# Shaping a minibinder for a lipocalin-family target

The target is a lipocalin/cytosolic fatty-acid binding domain-containing protein from Laurasiatheria, possibly a single domain of it: MRALLLTLGLVASLQAQDAPVLDSWTEDVSGKWYLKAVTTDQDVPGKNQELVTAMTFSVLEGGDLEAKVTLRVDGQCQETGLVLEQTNDPSRYTAYGGKHEVFILPLRAQDHFILYCEGELDGRQIRVARLLGRNPENSPEAWEEFTEFAKAKKLNLEIFRPLQSETCSPRGN

The starting design is a 63-residue minibinder: MKYNNKKILKLLYKIIKNNPDGSKYLWPFRQYFFFFVDPEDEELSKLFKKYLKELKEKFKKKQ

Predicted complex (target, then binder):
Amino acid sequence: MRALLLTLGLVASLQAQDAPVLDSWTEDVSGKWYLKAVTTDQDVPGKNQELVTAMTFSVLEGGDLEAKVTLRVDGQCQETGLVLEQTNDPSRYTAYGGKHEVFILPLRAQDHFILYCEGELDGRQIRVARLLGRNPENSPEAWEEFTEFAKAKKLNLEIFRPLQSETCSPRGN
Amino acid sequence: MKYNNKKILKLLYKIIKNNPDGSKYLWPFRQYFFFFVDPEDEELSKLFKKYLKELKEKFKKKQ
């Protein structure tokens, strides 16, 4: 009798494998994404220049993510990145052992998501949202969703543009 | 994964410092440190704070 109830529990465990938000997230996020927009809750003077135009995500062993960027600095390409540490919430990651929270938030617009970061810098809380898209083309739907998110989070709607011609990849794909 | 953020931080500082419009990069400079540098890295944190202070002083009169 109890073995049959345990098999029902096993079925629930197998269906929990189908709560594959984690798997679909890691598969959906991997590869190259273009930075479309950035906003923050910080008071930023004047027009600013974004240093990064794209990010590449890789799924690490265990389900963590690595986010990488390449910067053209002093005429040479420099690579940097960070590890996003998996949590029990499939949309929520941490960085640096919990010092920063990073949220990967899908949009209704296909092939777009919001990378939303919360953390502390110089004793102040900072919140930064980035709109990422698979393709170079702009999406009015994604922009509208990003604007709604920025309003809901009380972030500025000032948009930072990427640095023009800041590519270090000879692929150019 | 190990990245050479000390080199990058020094290079960014140099480029911003020598740019007449460098004040437009103060926020991106802070964002680079915030996102890509381990806050427990005391050496890099101290270097960043020194550089940010110097850049803010350099560009304060441009306001």

The site spans target strands and loops. The binder's first helix lies against target V73, D74 and Q78. Its second helix reaches from target V44 and L51 to L82, C117 and L121, and the following loop meets target Y96 and K99.

All structures and binding effects here are computed rather than measured. Each mutant carries an edit to the binder and is compared with the baseline, the best design so far.

## 1. Q31E

Is this binder's predicted binding improved by Q31E? It appears not; little changes, and the baseline stays. Q31, in the second helix, only grazes target I126, V128 and R130. Glutamate forms a salt bridge with R130 but also sits near target E50, so attraction and repulsion may cancel.

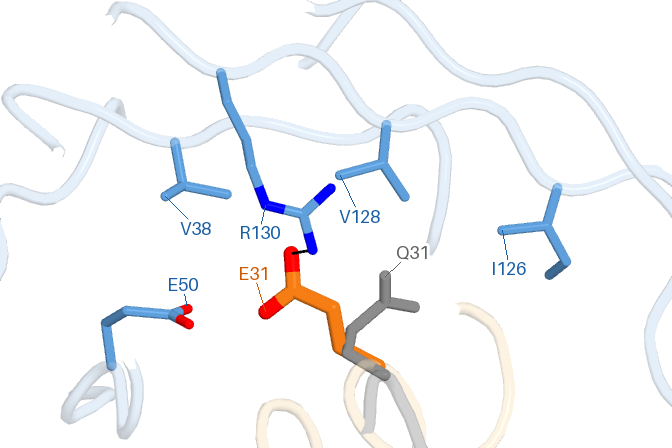
Q31E is shown with the old side chain in gray, the new one in orange, and target residues including E50 and R130 in blue. Here and below, any dashes link polar atoms that lie close in one sampled model; only those that persist from model to model count as bonds in the text.

## 2. I15E

If I15E goes into the binder, is the complex more or less stable? It is predicted to be more stable, and this mutant becomes the baseline. In the first helix, I15 rests against target V73 and D74, whereas glutamate hydrogen-bonds to the D74 backbone. That bond, impossible for an isoleucine side chain, may outweigh the loss of binder K14's salt bridge to D74.

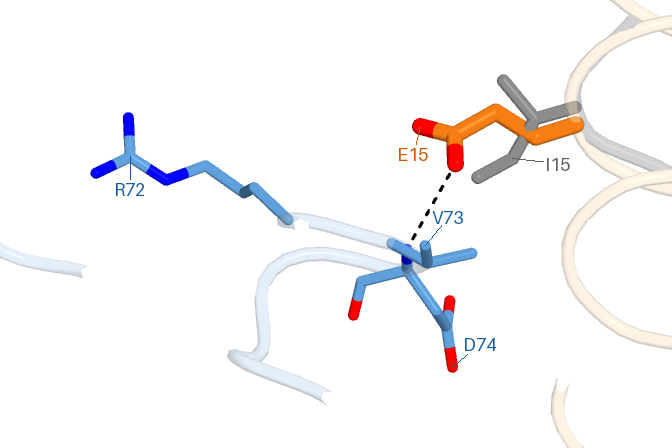
I15E is shown beside target R72, V73 and D74.

## 3. F34T

Should the F34T mutant be considered a downgrade from the baseline? Yes, a large predicted downgrade, and it is discarded. F34, in the second helix, nestles against target H100, G119, L121 and I126, with a backbone hydrogen bond to H100. Threonine loses that bond and hardly reaches the target, probably because it is too small to fill the ring's space.

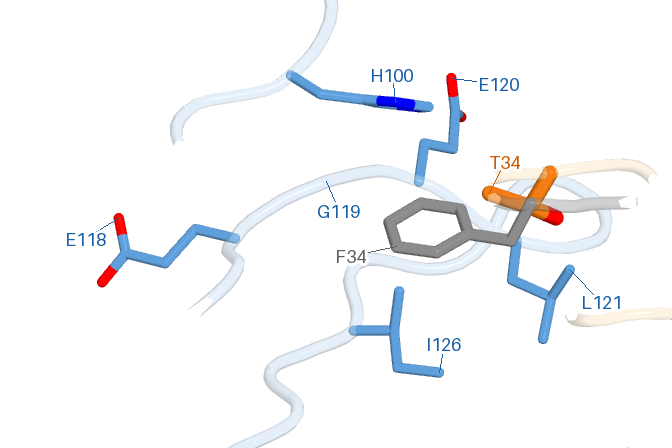
F34T appears among target H100, G119, L121 and I126.

## 4. V37W

Does V37W compromise binding relative to the baseline? Yes, modelled binding weakens, so valine stays. V37, in the loop after the second helix, makes a backbone hydrogen bond to target Y96. Tryptophan leans on target L121 instead, and both it and binder F35 lose their bonds to Y96. The bulky ring may pull this backbone out of position.

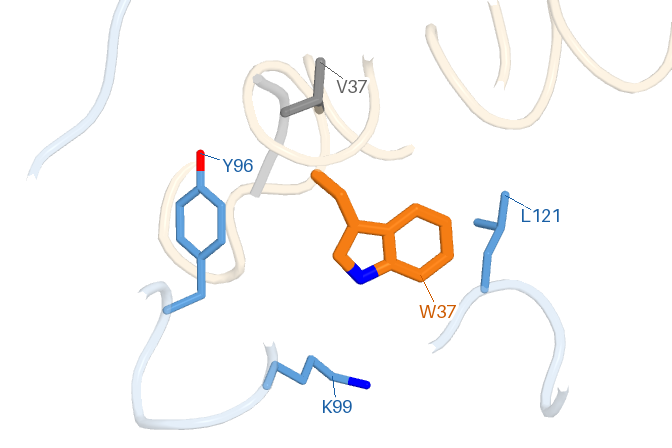
V37W is drawn with target Y96, K99 and L121.

## 5. E40D

Does the claim that E40D makes a better binder hold? No, predicted binding is about equal, and the baseline stands. Either acid at this loop position touches target K99 and forms a salt bridge with it, suggesting that the pairing tolerates a shorter side chain.

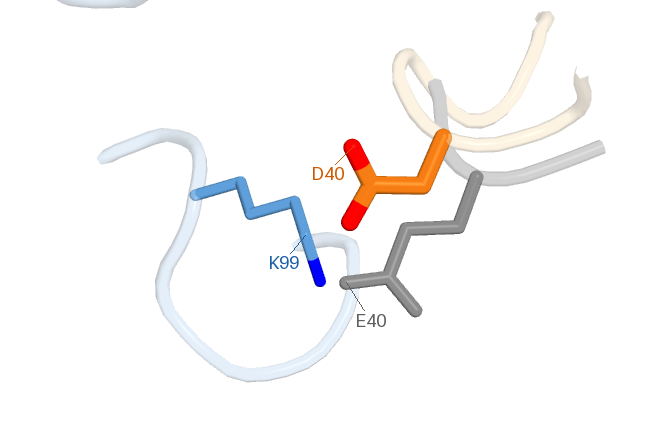
E40D is shown next to target K99.

## 6. L12F

With L12F, is binding tightened or loosened? Neither, by the prediction, so leucine remains. Both side chains reach from the first helix to target L51 and V73. Although binder Q31 gains a hydrogen bond to target R130, the larger ring finds no new partner, and leucine seems sufficient for this nonpolar patch.

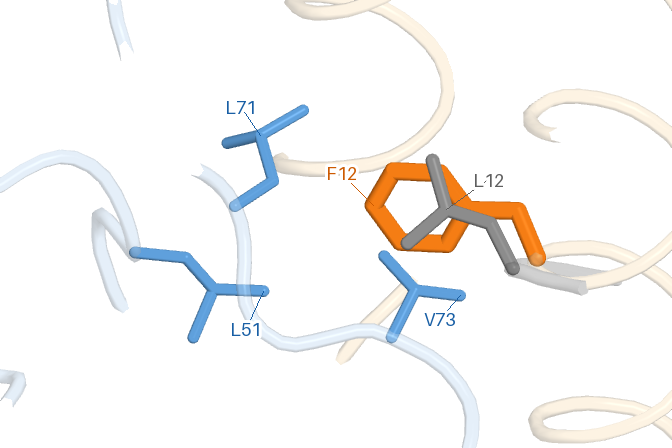
L12F appears with target L51, L71 and V73.

## 7. Q31L

Is the binder improved by Q31L? It appears so; computed binding strengthens, and the baseline now carries I15E and Q31L. Where glutamine only skims the target, leucine settles against target F160. A hydrophobic contact with that ring plausibly explains the gain, though other contacts shift too: binder I8 meets target T80, for example, while binder W27 leaves target T40.

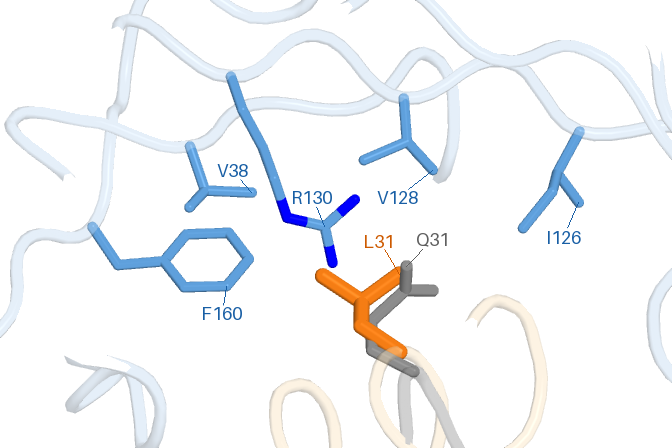
Q31L is shown among target V38, V128, R130 and F160.

## 8. Y32F

Would Y32F make the complex more or less stable? It is predicted to be about equally stable, and the edit is not kept. In the second helix, Y32 lies against target L71. Phenylalanine preserves that contact and adds target T80, so the hydroxyl looks dispensable.

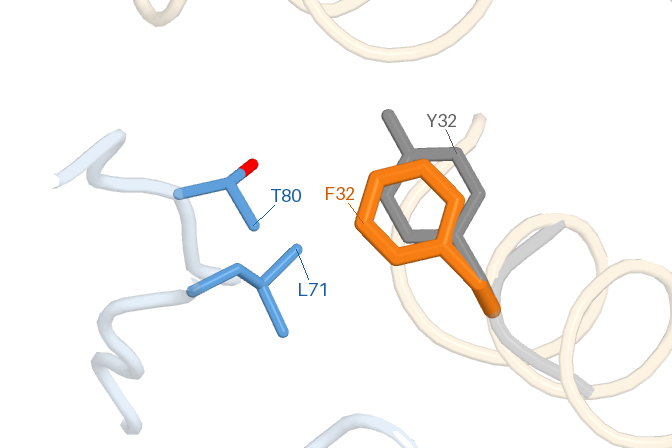
Y32F is drawn beside target L71 and T80.

## 9. F48Y

Is the F48Y mutant a step down from the baseline? No, it is modelled as a lateral move, and the baseline holds. From the third helix, either ring touches target L121. Tyrosine adds a hydrogen bond to target D122, but binder P28 and F35 lose contact with target F160 and M55, respectively. These changes may offset each other.

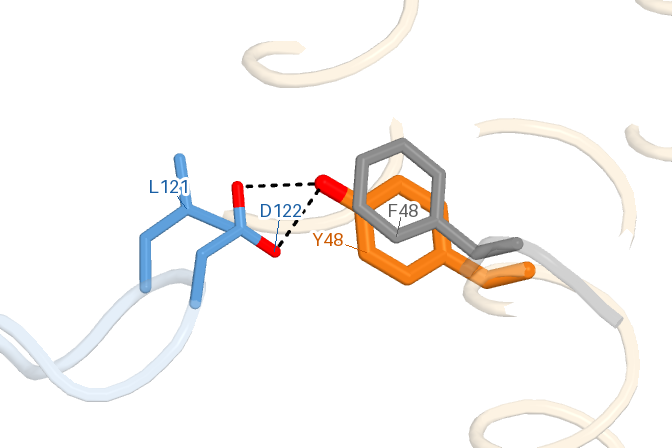
F48Y appears beside target L121 and D122.

## 10. W27M

Does W27M compromise binding? No, it matches the baseline in the prediction, without replacing it. W27, in the second helix, contacts target Q42 and V44. Methionine keeps these partners and also reaches target T40 and F160, so a flexible nonpolar chain seems able to stand in for the large ring.

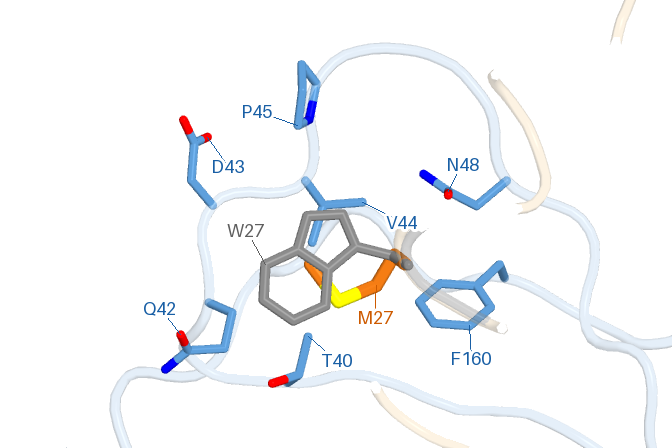
W27M is shown with target T40, Q42, V44 and F160.

## 11. F35M

Is it fair to call the F35M mutant a better binder? No, its expected binding is about equal, so phenylalanine stays. F35, in the second helix, sits among target M55, L82, L115 and C117. Methionine gives up M55 and L115 but retains the rest, along with the backbone hydrogen bond to target Y96. That apparently suffices in this hydrophobic region.

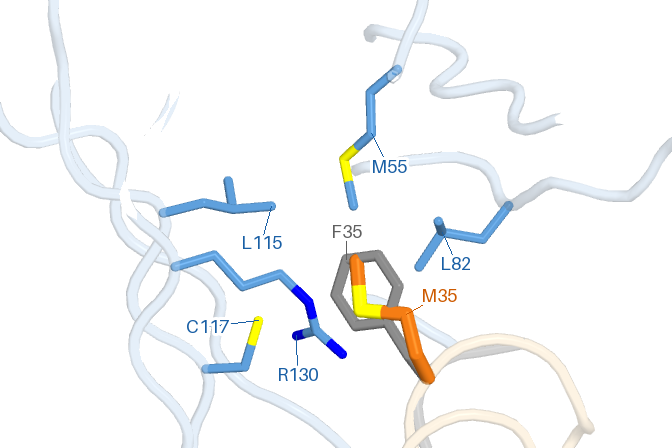
F35M appears among target M55, L82, L115 and C117.

## 12. E15Q

Does E15Q tighten or loosen binding? Seemingly neither, as computed, and glutamate is carried forward. Glutamine preserves both the contact with target V73 and the hydrogen bond to the target D74 backbone. Since a neutral amide does as well as the acid, the earlier gain over isoleucine probably owes more to hydrogen bonding than to charge.

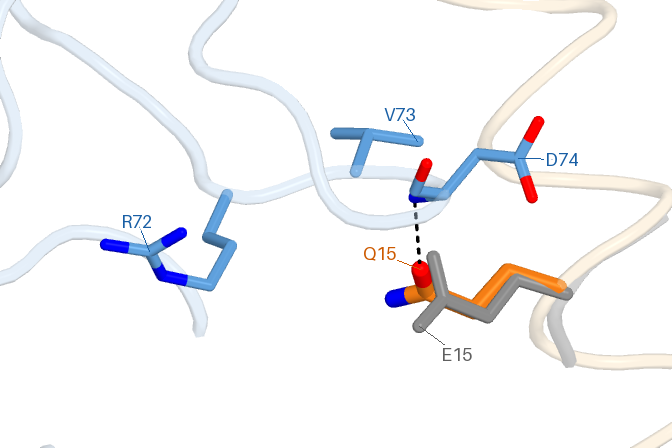
E15Q is drawn with target R72, V73 and D74.

## 13. F36Y

Does F36Y improve the binder? It appears not; predicted binding worsens, and the edit is dropped. At the end of the second helix, either ring fits against target V69, T80, G81 and L82, but the mutant loses the backbone hydrogen bond to target Y96. Making room for a hydroxyl in these largely nonpolar surroundings may displace the backbone.

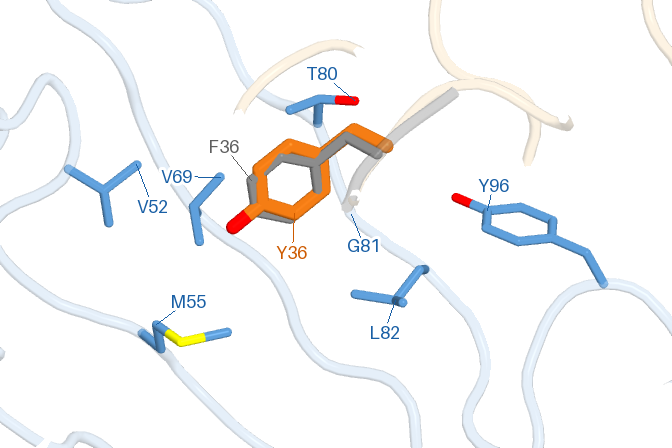
F36Y is shown among target V69, T80, G81, L82 and Y96.

## 14. L31K

With L31K in the binder, is the complex more or less stable? Less stable, by the prediction, so leucine is retained. Lysine trades the contact with target F160 for one with target V128 and a salt bridge to target E50, while approaching the positive target R130. Like glutamate earlier, it meets both attraction and repulsion, which may be why a nonpolar residue fares best here.

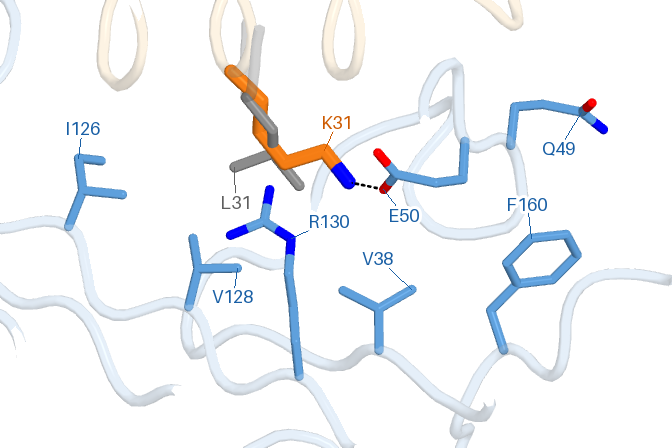
L31K appears with target E50, V128, R130 and F160.

## 15. K7S

Should K7S count as a downgrade? No, it is predicted to be a sideways step, leaving the baseline unchanged. K7, in the first helix, merely brushes target Q78, and serine has no lasting contact with the target. There seems to be little to lose at this position.

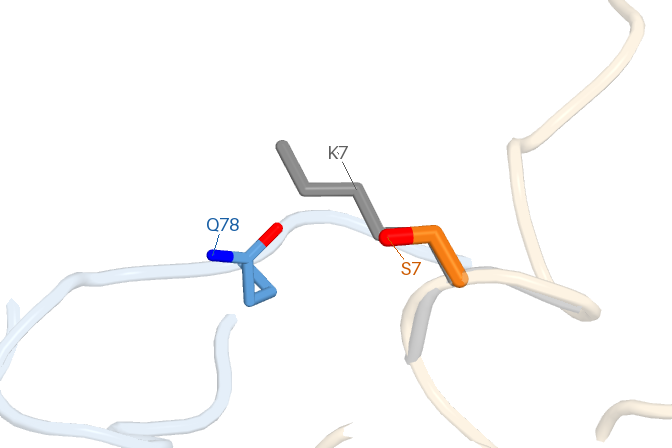
K7S is shown with target Q78.

## 16. K24R

Is binding compromised by K24R? No, modelled binding matches the baseline, which keeps lysine. In the second helix, the side-chain contact moves from target Q49 to target K47, while the backbone-to-backbone hydrogen bond with Q49 persists. Either residue can supply that bond, which may explain the tolerance.

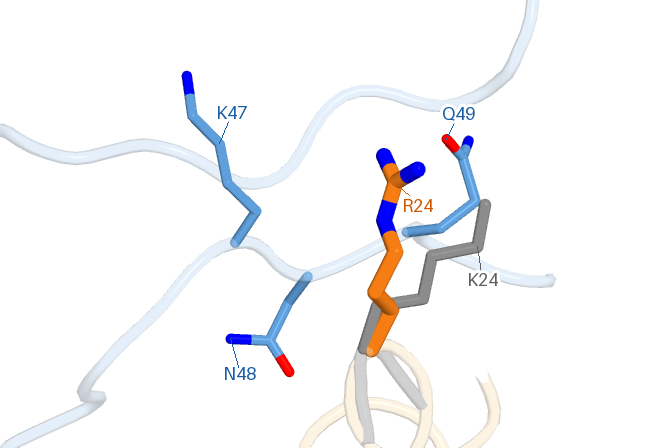
K24R is drawn beside target K47, N48 and Q49.

## 17. K2R

Would you agree that the K2R mutant binds better than the baseline? The prediction puts them about level, so the edit is not adopted. K2, in the opening loop, forms a salt bridge with target E66, whereas arginine finds no steady partner. The bridge also disappears in several other neutral mutants, suggesting that it contributes little.

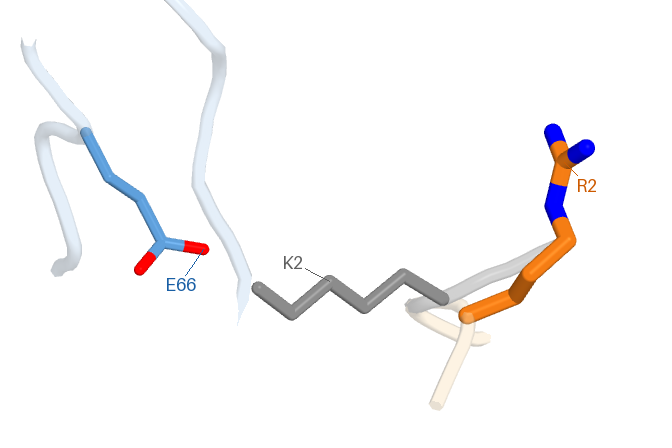
K2R appears with target E66.

## 18. P28D

With P28D, is binding tightened or loosened? Loosened, according to the prediction, and proline stays. P28, in the second helix, tucks against target N48, Q49, E50, L51 and F160. Aspartate keeps only L51, and binder K24 loses its backbone hydrogen bond to Q49. Proline's compact ring probably fits this target loop better, and an acid may also be unwelcome near E50.

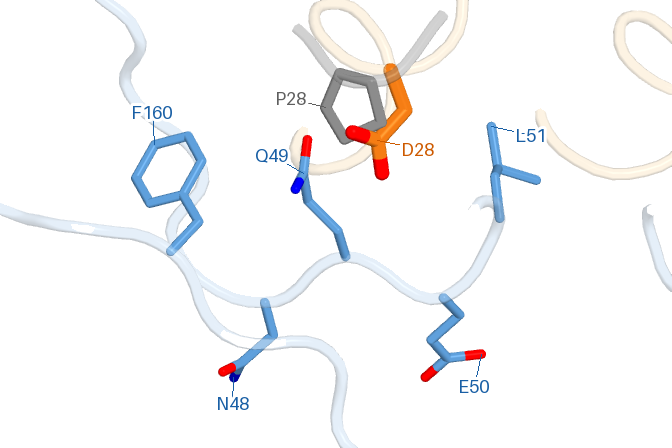
P28D is shown among target N48, Q49, E50, L51 and F160.

## 19. L11I

Is the binder improved by L11I? It appears not; computed binding is much the same, and leucine remains. Both isomers reach from the first helix to target V73, D74 and Q78, so this surface seems indifferent to where the side chain branches.

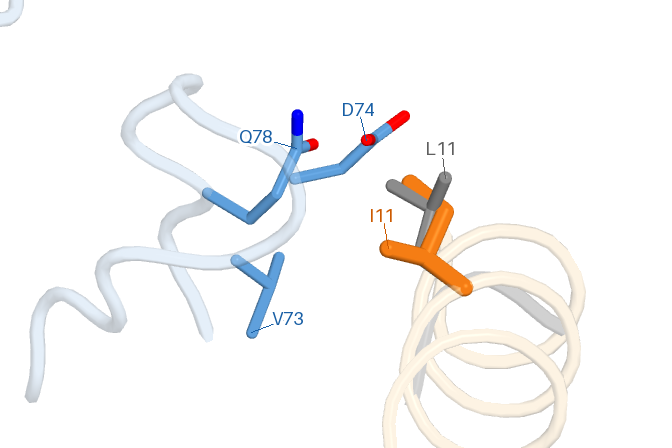
L11I is drawn beside target V73, D74 and Q78.

## The resulting design

The best design overall carries I15E and Q31L. Its modelled interface is a confident one, and it is predicted to bind far better than the start: MKYNNKKILKLLYKEIKNNPDGSKYLWPFRLYFFFFVDPEDEELSKLFKKYLKELKEKFKKKQ

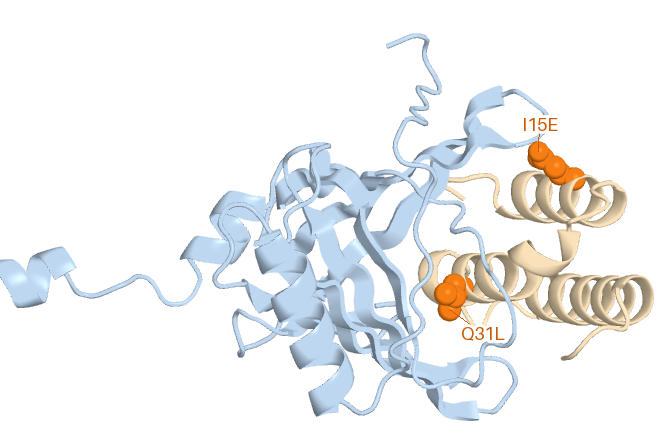
The whole complex shows the target in pale blue and the binder in pale orange, with the I15E and Q31L side chains as orange spheres.

## What this target wants from a binder

The predictions favor a hydrogen-bonding side chain, glutamate or glutamine, at binder position 15, facing the target D74 backbone. At binder position 31 they favor nonpolar leucine against target F160 over glutamine or a charged residue near target E50 and R130.

The second helix and the following loop appear to carry much of the interface. The favored binder residues are proline at 28, phenylalanine at 34 and 36, a hydrophobic phenylalanine or methionine at 35, and compact valine at 37, with backbone hydrogen bonds to target Q49, Y96 and H100 intact. The substitutions tried at binder positions 2, 7, 11, 12, 24, 27, 32, 40 and 48 make little predicted difference, even when they add contacts.

Above all, the predictions argue against shrinking binder F34 to threonine. They also disfavor aspartate at 28, lysine at 31, tyrosine at 36 and tryptophan at 37. Each of these mutants loses backbone hydrogen bonding to the target, so a new side chain is best judged by what it disturbs as well as by what it touches.